# Tuning a nanobody against molybdopterin-guanine dinucleotide biosynthesis protein B

The target was molybdopterin-guanine dinucleotide biosynthesis protein B from *Larsenimonas rhizosphaerae*.

Target sequence: MPHDSSPAPVVTLGISGFSNSGKTTLIEAMVSRMAGPSCIVVVIKHSHHHVVPFQPGSDSERFRSAGASDVLLSAANGLEQQGQWCPGVLPTLKELLNYAGKSAPDLVLLEGFKDVAGLPRLWLHRGNHLPSEQEEAYLARSLAVVTDYPALFPALTRLPLDNPDEVARWVQLWRAGFTSTNE

Starting nanobody, numbered sequentially: QVKLEESGGGSVQAGGSLRLSCAASGHLSSVIVRGWFRQVPGKEREGVARIFVDGSETWYADSVRDRFTISQDNAKNTVYLQMNSLKLEDTAIYYCTLRYQDPTFPFVSYLVWGQGTQVTVSS

The predicted pose of the binder on its target:
């Protein structure tokens, strides 16, 4: 069977925002809409806390149930990957991205990681309140704001927080541009 | 533009050994990781082994740990997989891979696949 000789892009995208902005819910919805034979998705999440691995209803279970091929949860007490818990393993972001490569993903979604230089990301803003100066700095470095109050951000690319189908479609169109640059 | 060609596959009895090779041709800049995947017909591809080009880290699937060894010769643009103590469940098509980084966008990379080489382990 002939192989496609064109390199397949692997795109890493951040889904960032402050606590309670809806990051986990949006990622779950995006994964459920994008993941499949034509788009292999891995999710990476960092927690500053100790976690009990494989709890029912955990973020990693939600992402796996939505269709993520792997979920890498890097916690203060270890690493969850490929359905296994590795106590005491505390990888760097470079190592996490390499581990995600085991699934040969088309898309790697990073939950959080708002201070990573150069990471393309969507920034989540929930609620009818003006962004603080700190939030404005994060917004200035983001591809788009995902929000339930788009009127707050007239100068930005805006995506609807309450319509994850549109967000997923936007991401698919955005990442397709990298395929077109491999001439 | 970058092409990968696997060799060294074949048939072997359980407990035997094989060494796979994969040579890359084309312009090779910004290579990050070389690796091997395998696929049993009707099943999903699975990662087997990966090695950073700078030699800083290797990774192995649990099913092959301590039996398979990945190595590379960066001067020859070649990655190797030494497969020892082969089991029936190692029967698969083995694909080499190479990942290189986009020169402009550090969080975009490109995965190149070889055409695959058959490994068959018999009792």
């Amino acid at each position: 069977m002939p192989h496609d000789s064109s390199p397949a892009p692997v795109v890493t995208l951040g889904i960032s925002g402050f606590s309670n902005s809806g990051k986990t819910t949006l990622i779950e919805a995006m994964v459920s809409r994008m993941a499949g034979p034509s788009c292999i998705v891995v999710v990476i999440k960092h927690s500053h806390h100790h976690v009990v691995p494989f709890q029912p209803g955990s973020d990693s279970e939600r992402f796996r149930s939505a269709g993520a091929s792997d979920v890498l949860l890097s916690a203060a007490n270890g690493l969850e990957q490929q359905g296994q818990w590795c106590p005491g393993v505390l990888p760097t972001l470079k190592e996490l991205l390499n581990y995600a490569g085991k699934s040969a993903p088309d898309l790697v979604l990073l939950e959080g990681f708002k201070d990573v230089a150069g990471l393309p990301r969507l920034w989540l803003h929930r609620g009818n309140h003006l962004p603080s100066e700190q939030e404005e700095a994060y917004l200035a470095r983001s591809l788009a704001v995902v929000t339930d109050y788009p009127a707050l951000f007239p100068a930005l690319t805006r995506l609807p927080l309450d319509n994850p189908d549109e967000v997923a479609r936007w991401v698919q169109l955005w990442r397709a541009g990298f395929t077109s640059t491999n001439e | 533009q970058v092409k990968l060609e696997e060799s060294g596959g074949g048939s072997v009895q359980a407990g035997g050994s094989l060494r796979l090779s994969c040579a890359a041709s084309g312009h090779l800049s910004s290579v990050i990781v070389r690796g091997w995947f395998r696929q049993v017909p009707g099943k999903e591809r699975e990662g087997v082994a990966r090695i950073f080009v700078d030699g800083s880290e290797t990774w192995y699937a649990d099913s092959v740990r301590d039996r398979f060894t990945i190595s590379q010769d960066n001067a020859k643009n070649t990655v190797y997989l030494q497969m020892n103590s082969l089991k029936l469940e190692d029967t698969a098509i083995y694909y080499c891979t190479l990942r290189y980084q986009d020169p402009t966008f550090p969080f975009v990379s490109y995965l190149v696949w070889g055409q695959g080489t058959q490994v068959t382990v018999s009792s």

All structures and binding effects described here were predicted by computation rather than measured.

## CDR3 and the target's N-terminal strand

The first candidate carried V33Y/Q101K/F105D/V108Y. In the binder's CDR3, Phe105 and Val108 had rested against target Phe178, with Val108 also meeting target Val11, while Gln101 had no lasting partner. CDR1's Val33 had grazed target Asn98. The variant's predicted affinity decreased sharply, and the starting design remained the current lead. No reliable pose emerged, but a charge and a bulkier side chain may have disrupted the hydrophobic patch.

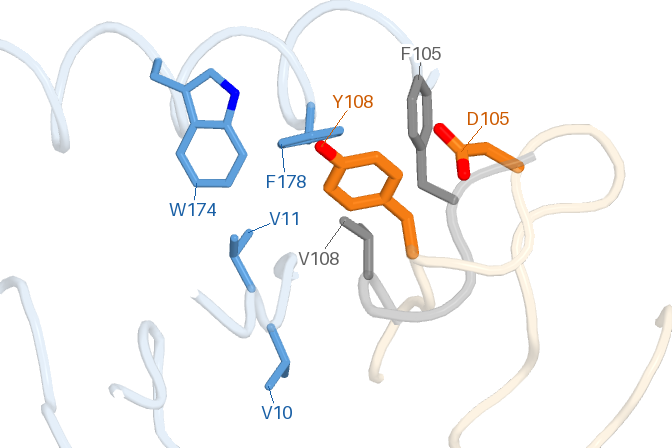
V108Y/F105D overlaid on the earlier pose, with old side chains gray, new ones orange, and target Val10, Val11, Trp174 and Phe178 blue. Here and below, any dashes link polar atoms that lie close in one sampled model; the description keeps to bonds found in a majority of the models.

In R50G/D54N/S109T/Y110N, CDR2 gave up Arg50, which had hydrogen-bonded to target Asn98, and Asp54, which had formed a salt bridge with target Lys94. CDR3 gave up Ser109, paired backbone to backbone with target Val10, and Tyr110, which lay against target Pro7 and Pro9. With these modifications, computed affinity fell steeply. The binder could not be placed confidently, so either loop could have been responsible.

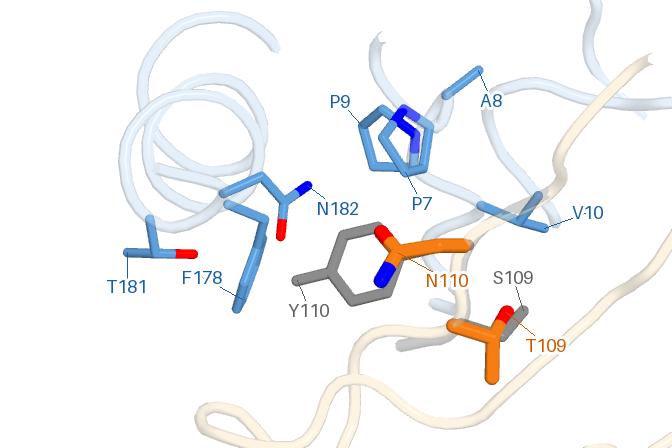
Y110N/S109T overlaid on the earlier pose, near target Pro7, Pro9 and Val10.

E57K/Y110Q reversed the charge of CDR2's Glu57, which sat near the similarly charged target Glu95, and again replaced binder Tyr110. This binder was predicted to stick far worse than the current lead. Its pose was uncertain; losing a ring beside the prolines may have outweighed any relief of repulsion.

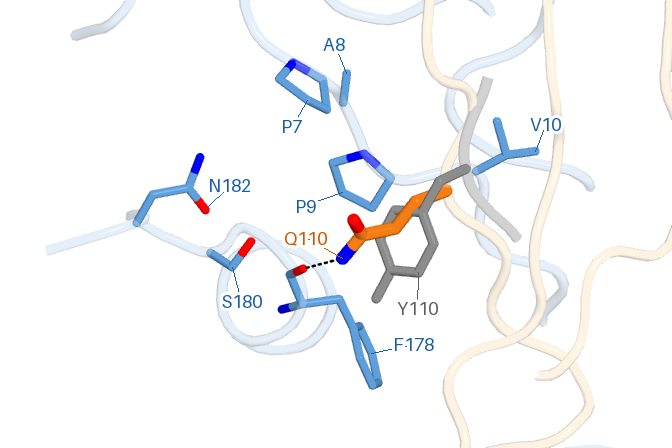
Y110Q with target Pro7, Ala8, Pro9 and Val10.

V33N/F52Y/S109D/L111N revisited binder Val33 and Ser109. It also changed CDR2's Phe52, which touched target Lys94 and Asn98, and CDR3's Leu111, which shared a backbone hydrogen bond with target Ala8 and leaned on target Ala104. These substitutions impaired predicted binding. No dependable pose resulted, though polar side chains plausibly suited this nonpolar stretch poorly.

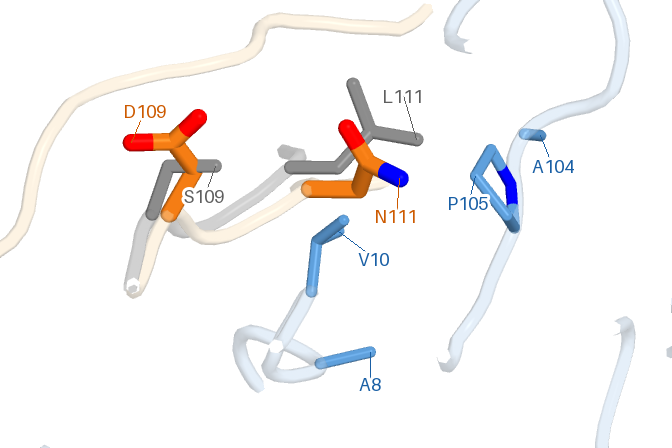
L111N/S109D with target Ala8, Val10 and Ala104.

V108I/L111N enlarged the binder's valine beside target Val11 and Phe178 and again replaced its leucine beside target Ala104. The prediction was a large decline from the current lead. Contacts could not be assigned. Asparagine is near leucine in size but costlier to bury, and isoleucine's extra carbon may also have mattered.

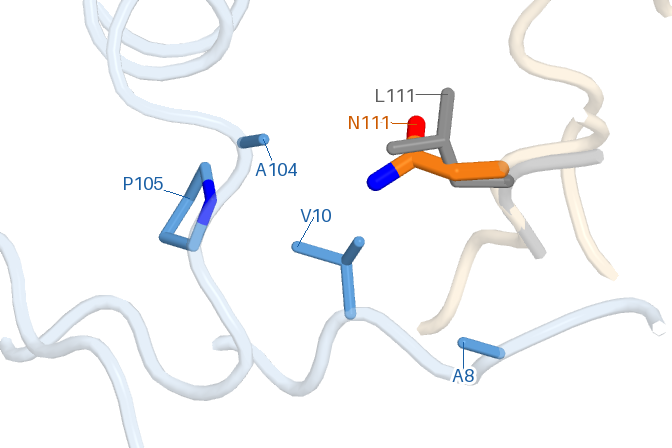
L111N with target Ala8, Val10, Ala104 and Pro105.

R50N/R99L/Y100D/F107Y changed binder Arg50 and three CDR3 residues. Arg99 had touched target Val10, and Tyr100 target Pro7. Phe107 had paired its backbone with target Thr12 and nestled among target Val116, Gly118, Leu119 and Pro120. The variant's modelled affinity decreased greatly. No convincing pose was found; a hydroxyl in that largely nonpolar pocket was one possible cost.

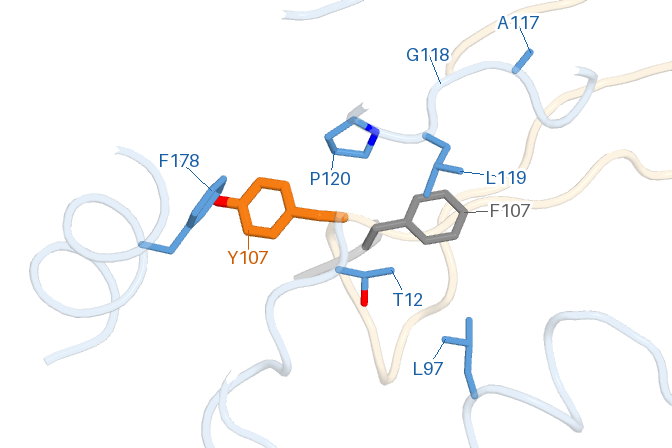
F107Y with target Thr12, Leu97, Leu119 and Pro120.

## CDR2, the target helix and the neighboring strand

R50W/D54Q/W59D/V112I mainly altered CDR2. Binder Arg50 had lain along target Asn98, Gly101 and Lys102, binder Asp54 had paired with target Lys94, and binder Trp59 had covered Lys102. CDR3's Val112 had touched target Pro7. Through these substitutions predicted affinity rose, and the candidate became the current lead.

Binder Trp50 now rested on target Lys102, while binder Asp59 formed a salt bridge with it. Lysine offers a hydrocarbon stem and a charged tip, so a ring and a carboxylate probably complemented it, although no substitution was tested alone. The gain came despite losses: the arginine's hydrogen bonds disappeared, binder Gln54 only brushed target Lys94, binder Phe52 left that lysine, and binder Ile112 made no consistent contact.

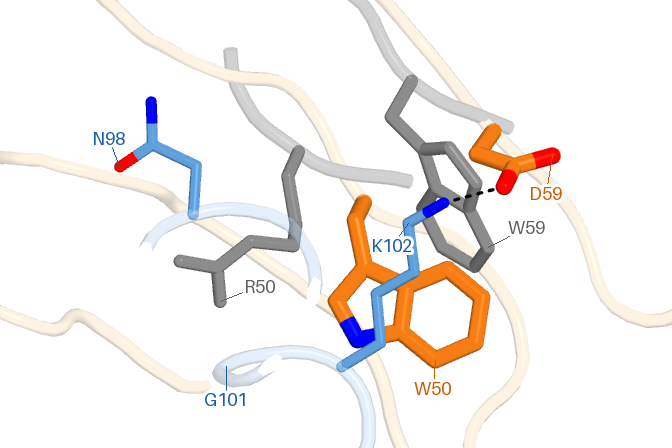
R50W/W59D with target Asn98, Gly101 and Lys102.

E57D/R99Y/D102E/F107L was built on this new lead. Binder Glu57 and Arg99 had only skimmed the target and binder Asp102 had no steady partner, whereas Phe107 occupied its pocket, now including target Leu97. This binder was expected to stick far worse than the current lead. Its placement was unresolved, but leucine may have filled the pocket less fully than a flat ring.

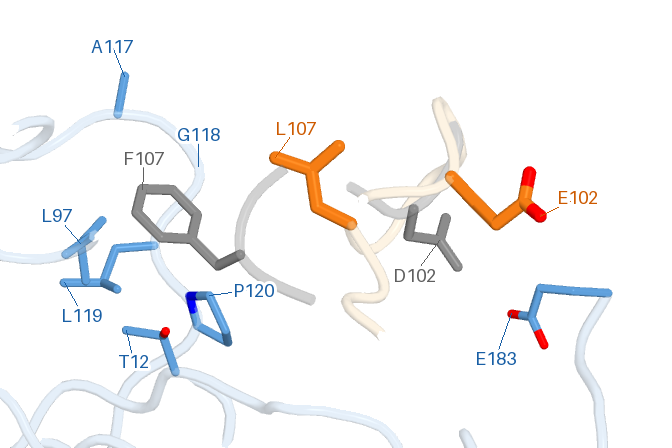
F107L/D102E overlaid on the earlier pose, near target Thr12, Leu97, Leu119 and Glu183.

W50R/Q54D/E57G/S109G restored the original binder residues facing target Lys102 and Lys94. It also put glycines at binder Glu57, which grazed target Tyr99, and Ser109, opposite target Val10. Together these severely impaired predicted binding.

Binder Arg50 regained a hydrogen bond to the backbone of target Asn98, and binder Gly109 kept the strand pairing. However, binder Asp54 found no stable partner, Asp59 lost its salt bridge, and Phe107 lost touch with target Val116. Arginine's charge may have disturbed the arrangement around target Lys102, or glycine may have loosened the loops.

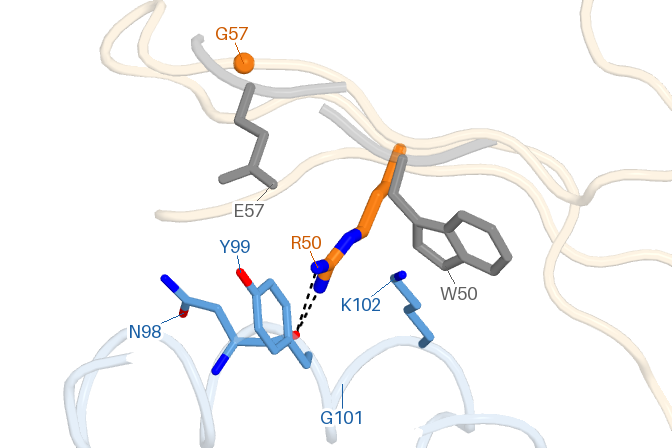
W50R/E57G with target Asn98, Tyr99, Gly101 and Lys102.

D59Q/R99Y/S109N/Y110H neutralized the binder's partner for target Lys102. It also changed CDR3's lightly engaged Arg99, strand-paired Ser109, and Tyr110, then resting on target Pro9. The computed result was a steep decline from the current lead. With no trustworthy pose, removal of the charge pair was a plausible but unproven cause.

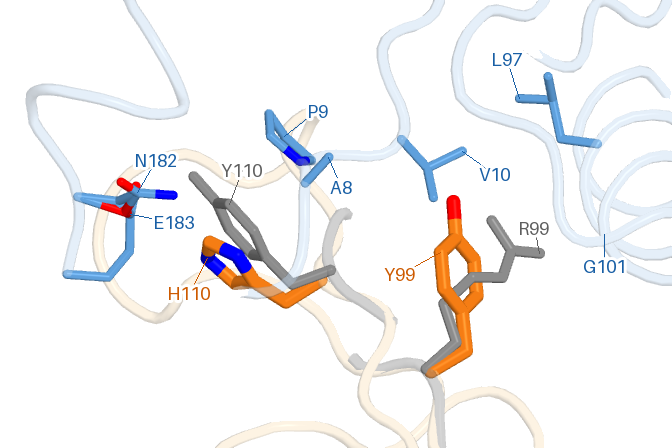
R99Y/Y110H overlaid on the earlier pose, near target Pro9, Val10, Leu97 and Gly101.

F52W/Y110L replaced binder Phe52, which touched target Asn98, and binder Tyr110, beside target Pro9. The variant's predicted affinity increased, making it the current lead. Binder Trp52 reached both Asn98 and Lys102 on the target helix, and binder Leu110 met both target Pro7 and Pro9. The larger ring probably covered more of the helix, while leucine suited the nonpolar prolines. Either or both could have supplied the gain.

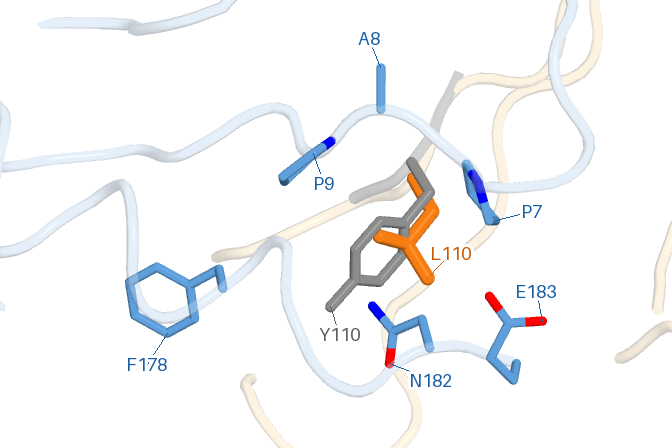
Y110L with target Pro7, Ala8, Pro9 and Phe178.

## The nonpolar side chains along CDR3

W50R/F105N/S109G/L111Y changed four binder residues that had contacted target Lys102, Phe178, Val10 and Ala104, respectively. So modified, the binder's predicted affinity fell sharply. No clear pose emerged. Losing two aromatic contacts may have hurt, as may crowding from the tyrosine.

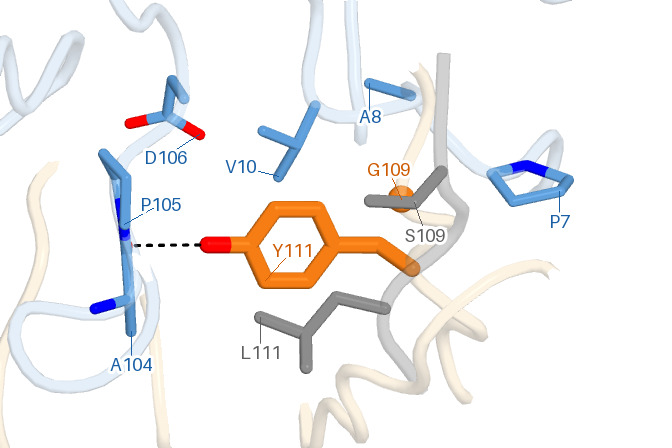
L111Y/S109G with target Ala8, Val10 and Ala104.

F107H/L110F/L111F/I112Y put histidine in place of the binder's pocket residue, Phe107. Rings also replaced the aliphatic side chains that had touched target Pro7, Pro9 and Ala104. This binder was predicted to hold the target much less well than the current lead. Its geometry was uncertain, but histidine may have been too polar, or three consecutive rings too bulky.

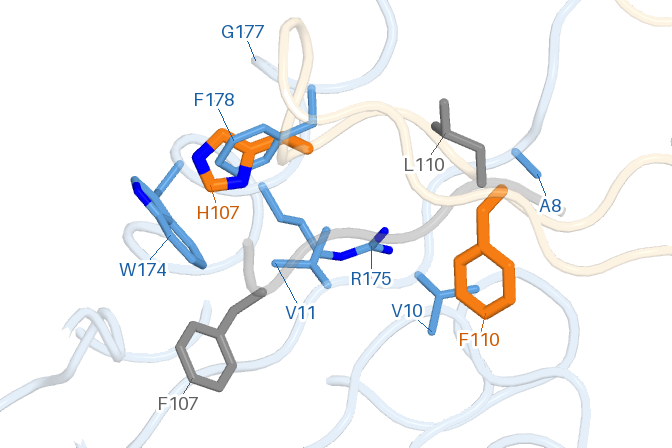
F107H/L110F overlaid on the earlier pose, near target Val10, Val11, Trp174 and Phe178.

W50R/V108I/S109G/L111N recombined earlier substitutions at binder residues facing target Lys102, Val11, Val10 and Ala104. Introducing them greatly impaired modelled binding. There was no reliable pose to interpret, though the result agreed with that of V108I/L111N.

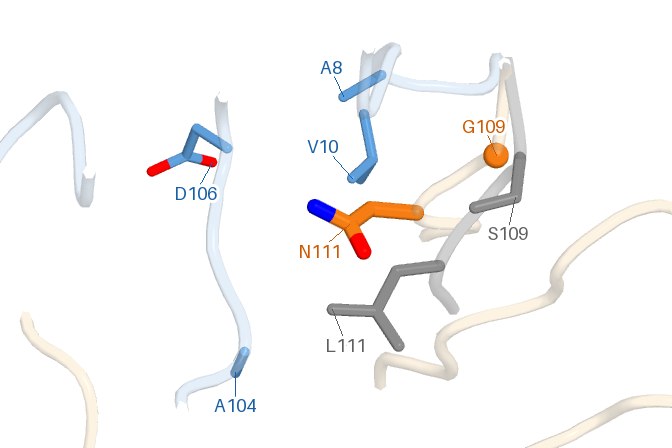
L111N/S109G with target Ala8, Val10, Ala104 and Asp106.

F105V/V108Y shrank one and enlarged the other of the two binder side chains lying against target Phe178. Predicted affinity showed a large decline from the current lead. The new contacts were undetermined, but the result suggested that a ring at binder position 108 could not stand in for one at 105.

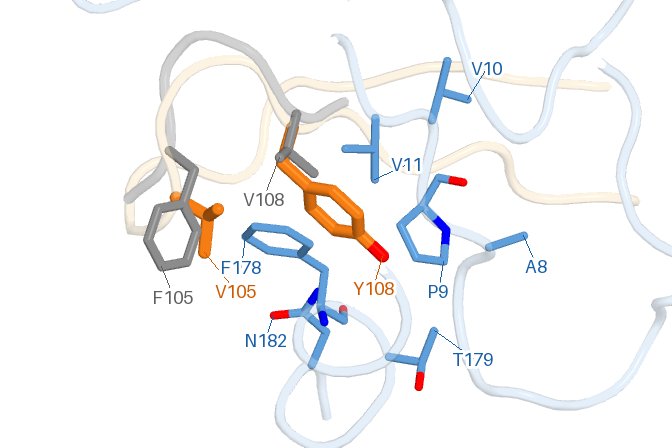
V108Y/F105V overlaid on the earlier pose, near target Pro9, Val11 and Phe178.

I32L/W52Q/S109V/L111V altered CDR1's Ile32, which grazed target Asn98, binder Trp52 on the target helix, and the strand-paired binder residues Ser109 and Leu111. The variant's computed affinity decreased substantially. No confident placement followed. Valine generally favors strands, but any such benefit may have been outweighed by losing tryptophan's surface and leucine's reach.

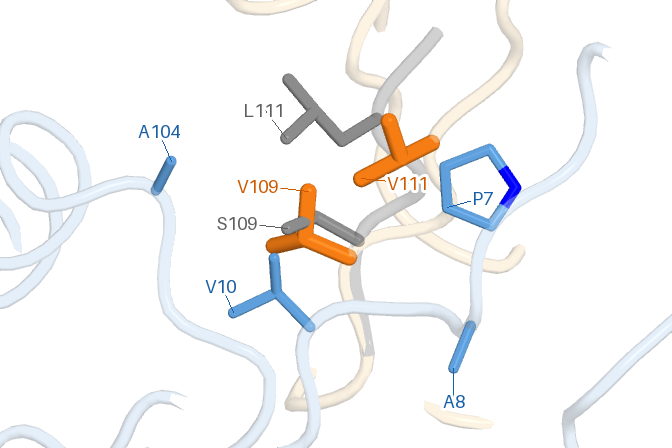
L111V/S109V with target Pro7, Ala8, Val10 and Ala104.

## The whole interface

The best design carried R50W/F52W/D54Q/W59D/Y110L/V112I. It was predicted to bind far better than the starting nanobody, with moderate confidence in its modelled interface.

Final sequence: QVKLEESGGGSVQAGGSLRLSCAASGHLSSVIVRGWFRQVPGKEREGVAWIWVQGSETDYADSVRDRFTISQDNAKNTVYLQMNSLKLEDTAIYYCTLRYQDPTFPFVSLLIWGQGTQVTVSS

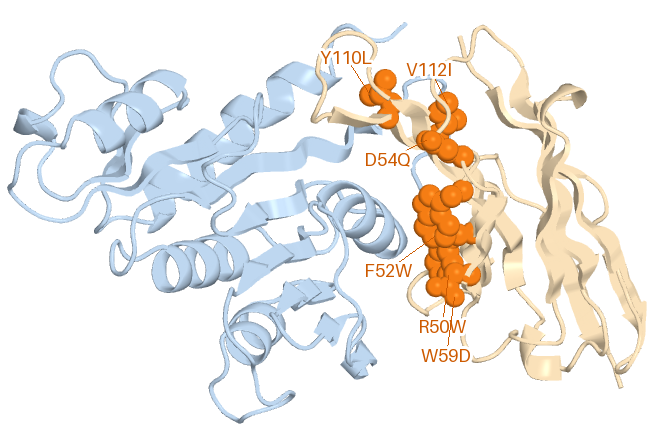
The final complex, with the target pale blue, the binder pale orange and side chains differing from the start as orange spheres.

The predictions favored a CDR3 running alongside the target's strand, with the backbones of binder residues 107, 109 and 111 bonded to target Thr12, Val10 and Ala8. Its preferred side chains were mostly nonpolar: Phe107 in the pocket by target Leu97 and Leu119, Phe105 and Val108 on target Phe178, Leu110 and Ile112 by target Pro7, and Leu111 on target Ala104. Framework residues Phe37 and Trp113 also met that alanine. At the target helix, the predictions favored broad rings at binder positions 50 and 52 and an acid at 59, gathered around target Lys102.

They disfavored candidates that made binder positions 105, 107, 108 or 111 more polar or different in size, put a polar residue at 110, replaced Ser109, or dismantled the group around target Lys102. Every candidate combined substitutions, so these preferences were better supported for groups of positions than for any single residue.